# Side-chain replacements in a nanobody against a RusA family nuclease

The nanobody covers a patch of β-sheet on a RusA family crossover junction endodeoxyribonuclease from Bacillota. Aromatic and aliphatic side chains make up much of this surface, which also takes in the target's N-terminus and an acidic stretch near its C-terminus.

Target sequence: MIKMVLDIPPSVNHCYVNIAGQRKGRKLTEAAKNWKLLAGYEANQAKRKQGWIYPDKDEKIVLLLWAFWPDRRPRDMNNCHKLLPDALENVLFENDKNVLVRDMDFSFDAKRPRLEIVVARKDEVDVNETQY

Starting nanobody: DVQLVESGGGLVQPGGSLRLSCAASGFTSDLYVLGWFRQAPGKEREFIGGIFLSGDVAYYAVSVKGRFTISRDNSKNTLYLQMNSLRPEDTAVYYCAAADGIPLDSAEEFAYWGQGTLVTVSS

Structure prediction before any mutation:
């Protein structure tokens, strides 16, 4: 398993824009594109430094997330659940369909707002009783 | 202050089982991980596994995967290490450790340590 640290991603509402009057399609904002590029770079560096073994096509991957918010304004971690697996595809795994995202906790750090991420094969972790 | 006290060490035959406990006290809300390390004579401390406290997710070193299980008592701050199919090479002093960050397997990232409990696997 490996660990990496990323900036807080753009919110879901700021990741995509509608193309008004032309077509139904949506496109990524520049902020979301740039965040994805940086996330892919950080993932590649973590892979090289920590010795990530590329999973087989059918192996499940777990992303364990901790958020450190810059202030106490209401936020949630749902913003990460699409953008992050997309950014890691073809860097840490071939297909994000076998990726499980788990929000572990949040805290506050005005000096260093960030997302801390543990990336593991599902068989490297054992989830005790589910907290729903 | 955080205190960690291991118990349950002893002599066991090869192929046997043993359960270690770690009683943790003096917790702050800043702890993220409880973990197990071991140190065989003349060797460095080896990471065995840990548990992320906020999600109750256990994780393991490859060397013990499938033989050792980490769990926690939900009502107490007690960490368990269930060791099955024990081998002579599992002979070591076993340490409980705690981290106030989110470590992987580096002893330098663990801020708090117990005194250790000796496990001897021998005929």
């Amino acid at each position: 398993m490996i660990k990496m640290v990323l900036d807080i991603p753009p919110s879901v509402n700021h990741c995509y824009v509608n193309i008004a009057g032309q077509r139904k399609g949506r496109k990524l904002t520049e902020a979301a594109k740039n965040w994805k590029l940086l996330a892919g770079y950080e993932a590649n560096q973590a892979k090289r430094k920590q010795g990530w073994i590329y999973p087989d096509k059918d192996e499940k991957i777990v992303l364990l997330l901790w958020a450190f918010w810059p202030d106490r304004r209401p936020r949630d971690m749902n913003n990460c659940h699409k953008l992050l697996p997309d950014a890691l595809e073809n860097v840490l795994f071939e297909n994000d369909k076998n990726v499980l995202v788990r929000d572990m906790d949040f805290s506050f750090d005005a000096k260093r707002p960030r997302l801390e991420i543990v990336v593991a094969r599902k068989d490297e972790v054992d989830v005790n009783e589910t907290q729903y | 202050d955080v205190q960690l006290v291991e118990s349950g060490g002893g002599l066991v035959q090869p192929g046997g089982s043993l359960r270690l406990s770690c009683a943790a006290s003096g917790f702050t809300s800043d702890l993220y991980v409880l973990g197990w390390f071991r140190q065989a004579p003349g060797k460095e401390r080896e990471f065995i596994g840990g548990i992320f406290l906020s999600g109750d997710v256990a994780y393991y070193a490859v060397s013990v995967k499938g033989r050792f299980t980490i769990s926690r008592d939900n009502s107490k701050n007690t960490l368990y290490l269930q060791m099955n199919s024990l081998r002579p090479e599992d002979t070591a002093v076993y340490y409980c450790a705690a981290a106030d960050g989110i470590p992987l397997d580096s002893a330098e990232e663990f801020a708090y340590w117990g005194q250790g409990t000796l496990v001897t696997v021998s005929s």

All structures and binding outcomes here are computational estimates, and none has been measured. Residues are numbered sequentially along each chain, not by an antibody scheme.

In the starting design, nanobody Y32 (CDR1), F52 (CDR2) and I102 (CDR3) gather around target W66, while nanobody Y59 and L104 meet the target's N-terminus. Each variant is built on and compared with the current lead, initially this design. Replacements are always in the nanobody.

## Y59I

What happens when isoleucine replaces the tyrosine at CDR2 position 59?

Y59I is predicted to impair binding severely. The tyrosine rests against target M1, whereas the variant has no reliable bound structure. A short, branched side chain may be a poor substitute for a flat ring beside this methionine.

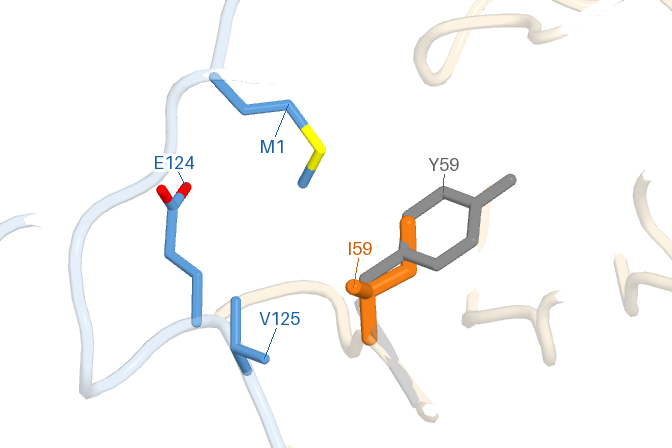
Y59I near target M1, E124 and V125, with the old side chain in gray, the new one in orange and target residues in blue. These views use one predicted model apiece and draw its polar contacts as dashes; the text goes by what most predictions agree on, which may be fewer bonds.

## S54F/Y59F/L104Y

How does the nanobody fare with phenylalanines at 54 and 59 and tyrosine at 104?

It underperforms by a wide margin in silico. In the current lead, S54 hydrogen-bonds to target W66 and the M104 backbone, Y59 touches target M1, and L104 nestles among target M1, I2, K3 and V118. The replacements remove both CDR2 hydroxyls and enlarge the leucine, but the new contacts are uncertain and no single change can be blamed.

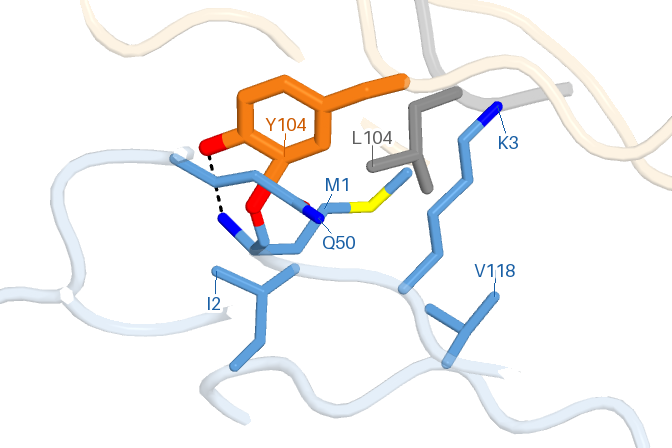
L104Y with target M1, I2, K3, Q50 and V118.

## Y59W

What does a larger aromatic ring do at position 59?

Y59W is computed to be strongly unfavorable. The model cannot place this variant with confidence, so the fate of the contact with target M1 is unknown. Aromatic character alone seems insufficient, and tyrosine's shape or hydroxyl may matter.

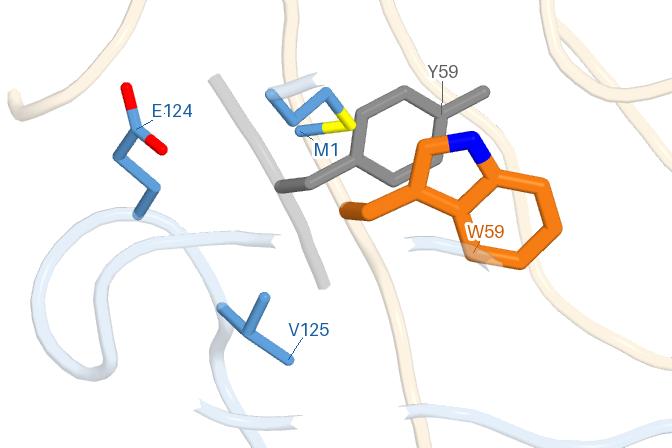
Y59W beside target M1, E124 and V125.

## D56Y/A58K

What follows from putting tyrosine at 56 and lysine at 58 in CDR2?

This variant outperforms the starting design in silico and becomes the current lead. Position 56 gives up packing and a backbone hydrogen bond with target N128 to lie against E129. Position 58 keeps its backbone bond to target D126, and nanobody V57 gains contact with target L64. Removing a negative charge and adding a positive one plausibly suits the target's acidic stretch, though the pair does not separate their effects.

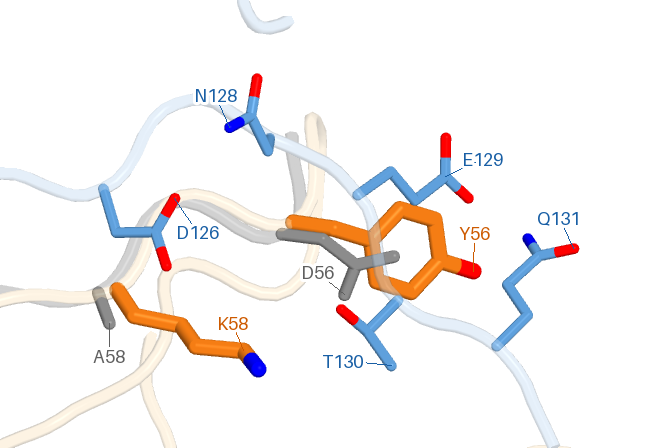
D56Y/A58K with target D126, N128 and E129.

## Y56S/K58A/L104S

What is the effect of smaller side chains at 56, 58 and 104?

The combination is predicted to impair binding greatly. It removes the ring against target E129, the lysine near target D126 and the leucine between the target's N-terminus and V118, and no dependable pose emerges. Serine would probably fill the leucine's largely hydrophobic site poorly, but all three replacements may contribute.

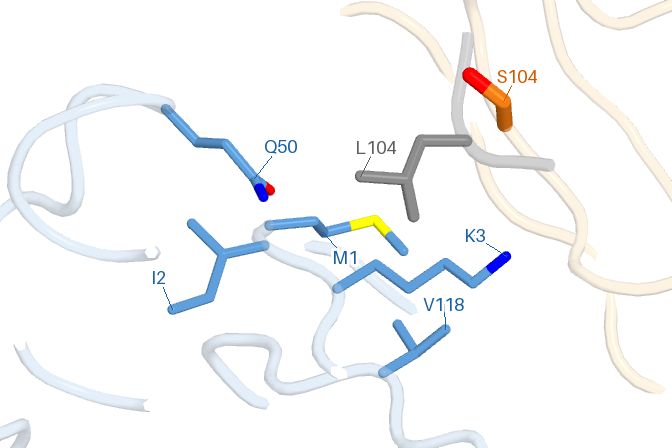
L104S, laid onto the earlier design's pose, with target M1, I2, K3 and V118.

## G55Y

How does tyrosine compare with glycine at CDR2 position 55?

G55Y underperforms heavily in silico. The glycine's backbone hydrogen bond to target R102 gives way to ring packing against R102 and M104. Nanobody S54 gains packing with target M104 but loses its bond to W66 and its contact with D105, while nanobody V57 leaves target L64. The ring appears to make its contacts at its neighbors' expense.

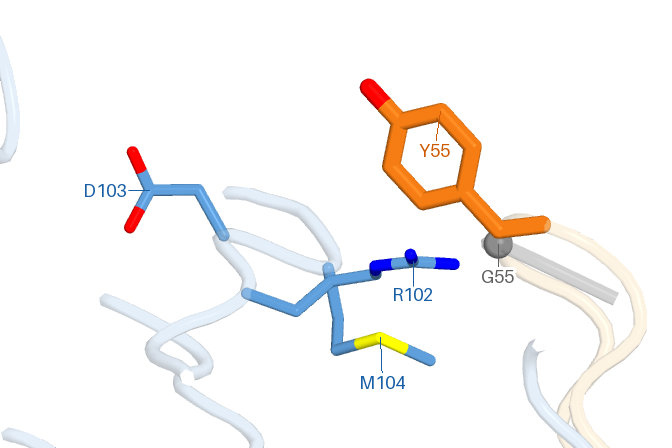
G55Y next to target R102, D103 and M104.

## S54V/K58R/Y59F

What if CDR2 carries valine at 54, arginine at 58 and phenylalanine at 59?

This set is computed to be highly unfavorable, and its bound arrangement is unresolved. Arginine preserves the positive charge near target D126. Valine, however, cannot make serine's side-chain bonds to target W66 and M104, and phenylalanine drops the hydroxyl from the ring beside target M1. The missing hydroxyls are plausible causes, though neither is tested alone.

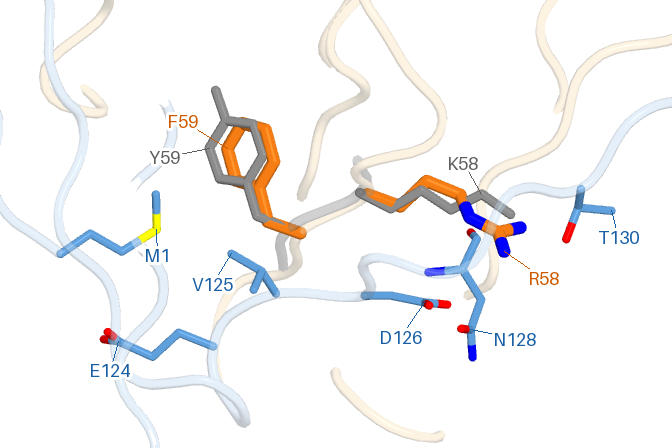
K58R/Y59F, superimposed on the earlier design's pose, with target M1, V125 and D126.

## F52Y

What comes of adding a hydroxyl to the ring at position 52?

F52Y is predicted to improve binding and is carried forward alongside D56Y/A58K. The tyrosine retains phenylalanine's contacts with target L64, W66 and M104 and also reaches M1. Because phenylalanine touches target M1 in the starting design too, that contact does not fully explain the gain.

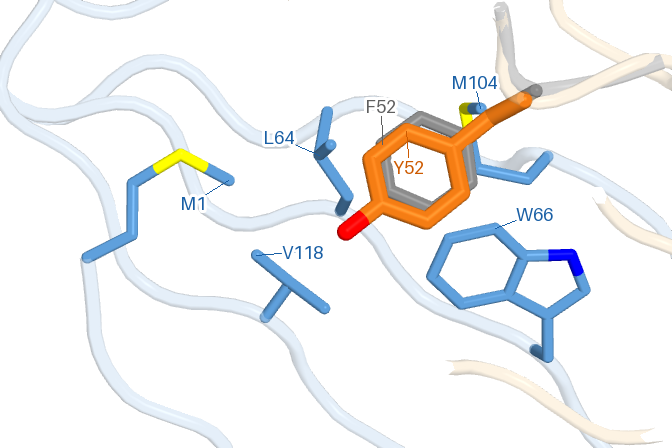
F52Y among target M1, L64, W66, M104 and V118.

## G55R/Y56D/A107S

How do arginine at 55, a return to aspartate at 56 and serine at 107 act together?

They are computed to be favorable, making F52Y/G55R/A58K/A107S the current lead. Position 55 exchanges its backbone bond to target R102 for a hydrogen bond to the D103 backbone and packing against M104. Nanobody D56 only grazes target D126, without the tyrosine's contact with E129. CDR3 position 107 has no lasting contact before or after. The new contacts point to arginine as the likeliest contributor, but its effect is not isolated.

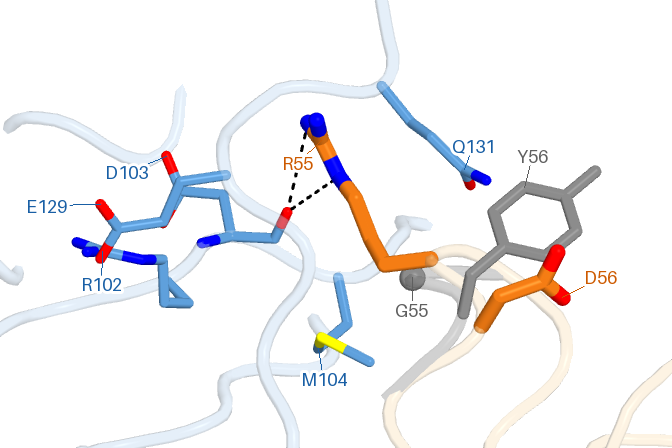
G55R/Y56D with target R102, D103, M104 and E129.

## Y59I with F52Y/G55R/A58K/A107S

How does isoleucine at 59 behave in this altered CDR2?

Y59I again underperforms by a large margin in silico. It keeps the contact with target M1 and adds V125, while nanobody V57 loses its hold on that valine. Nanobody framework residue K65 gains packing and a salt bridge with target D123. These shifts do not readily explain so large a drop, and they show that added contacts need not mean better predicted binding.

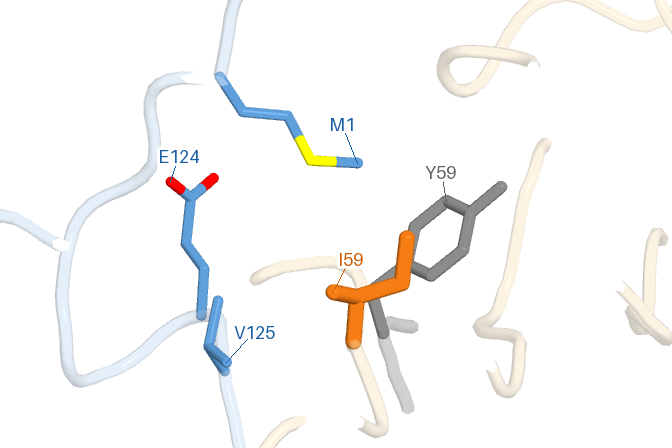
Y59I alongside target M1, E124 and V125.

## Y52A/L104Y

What results from shrinking position 52 while enlarging position 104?

Y52A/L104Y is predicted to impair binding sharply, leaving no trustworthy model of the complex. Alanine is probably too small to cover target L64, W66 and M104 as the ring does. Tyrosine may also crowd the leucine's place beside target I2 and V118. Either or both could be responsible.

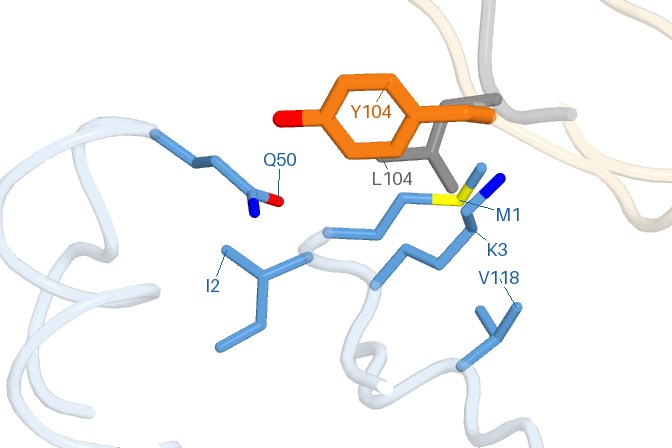
L104Y near target M1, I2, K3 and V118.

## Y52F/D56S/K58A

Where do phenylalanine at 52, serine at 56 and alanine at 58 leave the design?

The variant falls far behind the current lead in silico, yet its contacts change little. F52 keeps target L64, W66 and M104 and adds V118. Position 56 still brushes target D126, and position 58 still bonds to its backbone. The contacts leave the loss unexplained, although two of these replacements undo parts of earlier favorable variants.

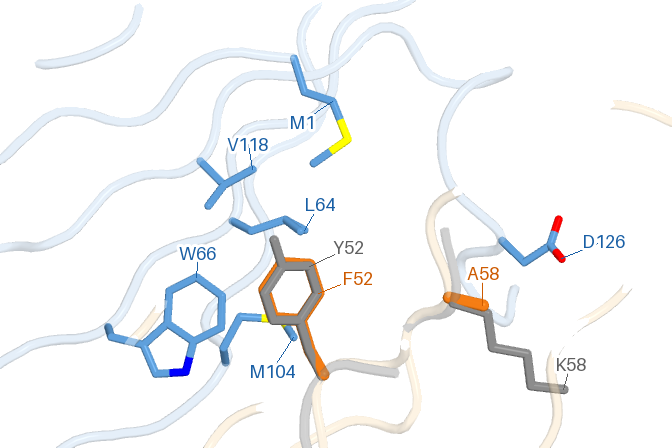
Y52F/K58A with target L64, W66, M104, V118 and D126.

## Y52F/S54L

What if positions 52 and 54 both become more hydrophobic?

Y52F/S54L is computed to be unfavorable. Phenylalanine keeps the ring's contacts and adds target M1 and V118. Leucine stays against target D105 but lacks serine's hydrogen bond to the target M104 backbone. The extra packing apparently does not make up for the lost hydroxyls, whose separate roles remain uncertain here.

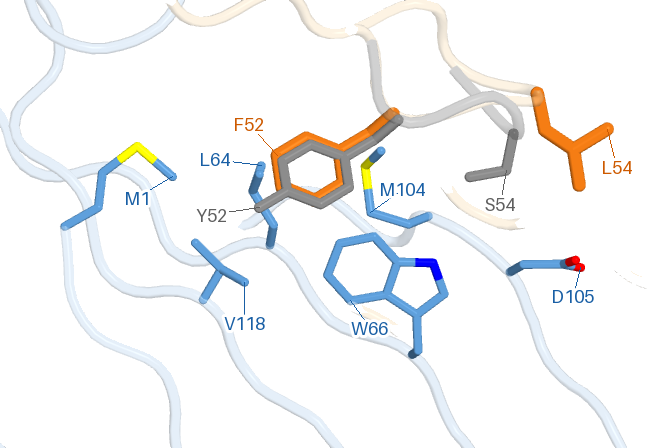
Y52F/S54L with target M1, W66, M104, D105 and V118.

## S54F/I102M

How does phenylalanine at 54 combine with methionine at CDR3 position 102?

The pair underperforms drastically in silico. In the current lead, S54 bonds to the target M104 backbone, and I102 lies against target W66, F68 and E116 while its backbone bonds to K3. The variant cannot be positioned reliably. A bulky ring replacing a small hydrogen-bond donor could be costly, as could a flexible chain replacing a branched one.

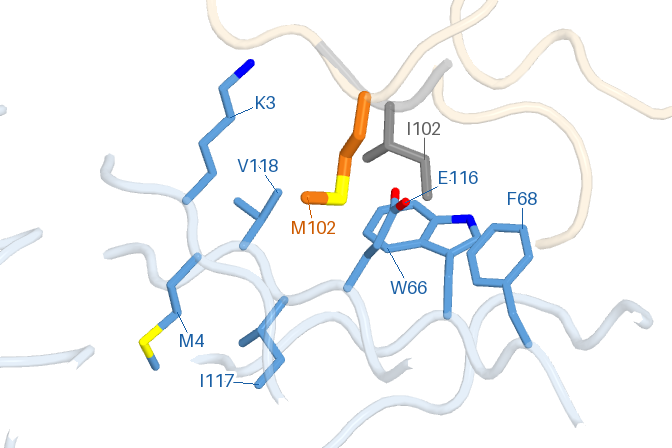
I102M among target K3, W66, F68 and E116.

## K58A

What happens when position 58 alone returns to alanine?

K58A is predicted to impair binding. The backbone-to-backbone hydrogen bond with target D126 survives, so the direct contacts do not account for the difference. This single replacement does isolate a benefit of the lysine side chain, perhaps a longer-range attraction to the acidic stretch around target D126.

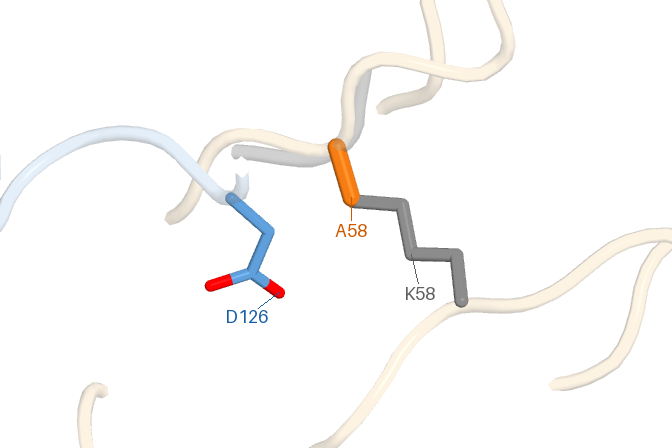
K58A beside target D126.

## R55K/I102F

What do lysine at 55 and phenylalanine at 102 bring?

Together they are computed to be very unfavorable. Lysine lies against target R102 and M104 without arginine's bond to the D103 backbone. F102 keeps the backbone bond to target K3 and contact with W66 and E116 but loses F68, and nanobody Y32 parts from target W66. The missing bond, the disturbed aromatic packing or both may underlie the result.

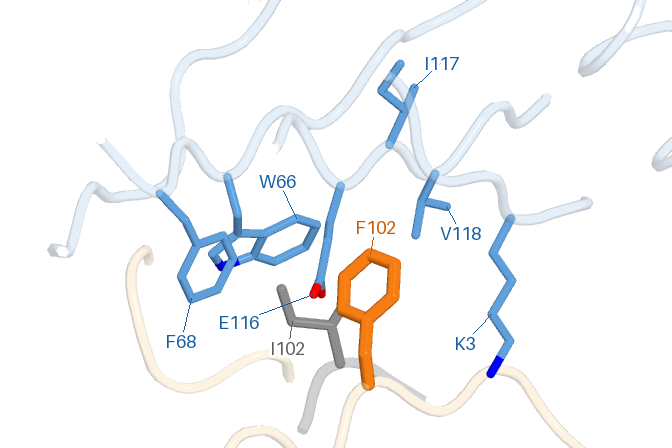
I102F with target K3, W66, F68 and E116.

## R55E/D56N/I102R

How does the design respond when charges change at 55, 56 and 102?

These replacements are predicted to impair binding substantially, and no convincing pose is found. Glutamate cannot donate arginine's hydrogen bond to the target D103 backbone. Arginine at 102 would bring a charge to target W66 and F68, which nearby E116 may not offset. D56N alters only a marginal contact with target D126, but the three effects cannot be separated.

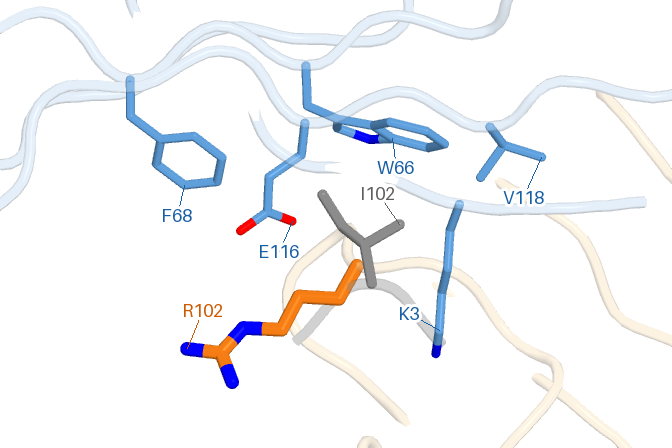
I102R near target K3, W66, F68, E116 and V118.

## F52Y/G55R/A58K/A107S

The best design overall carries these four replacements and greatly outperforms the starting nanobody in silico, with a confidently modelled interface.

Final nanobody: DVQLVESGGGLVQPGGSLRLSCAASGFTSDLYVLGWFRQAPGKEREFIGGIYLSRDVKYYAVSVKGRFTISRDNSKNTLYLQMNSLRPEDTAVYYCAAADGIPLDSSEEFAYWGQGTLVTVSS

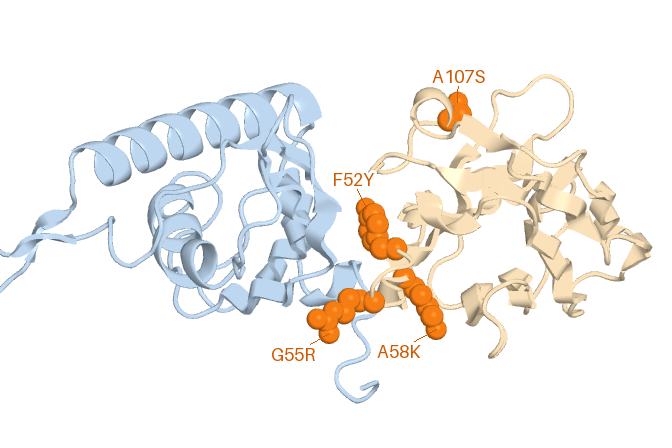
The whole final complex, with the target in pale blue, the nanobody in pale orange and side chains that differ from the start as orange spheres.

The predictions favor a binder that covers the target's hydrophobic patch with well-fitting side chains: Y32 and I102 on target W66 and F68, Y52 on target L64, W66 and M104, and L104 between the target's N-terminus and V118. Single replacements give the firmest support, favoring tyrosine over phenylalanine at 52, lysine over alanine at 58, and tyrosine over isoleucine or tryptophan at 59. Combined replacements suggest keeping a small hydroxyl side chain at 54 and arginine at 55, both bonded to the target's backbone.

The predictions argue against tyrosine at 55 and, less directly, against hydrophobic residues at 54, a small residue at 52, or exchanging the branched aliphatic side chains at 102 and 104 for aromatic or polar ones.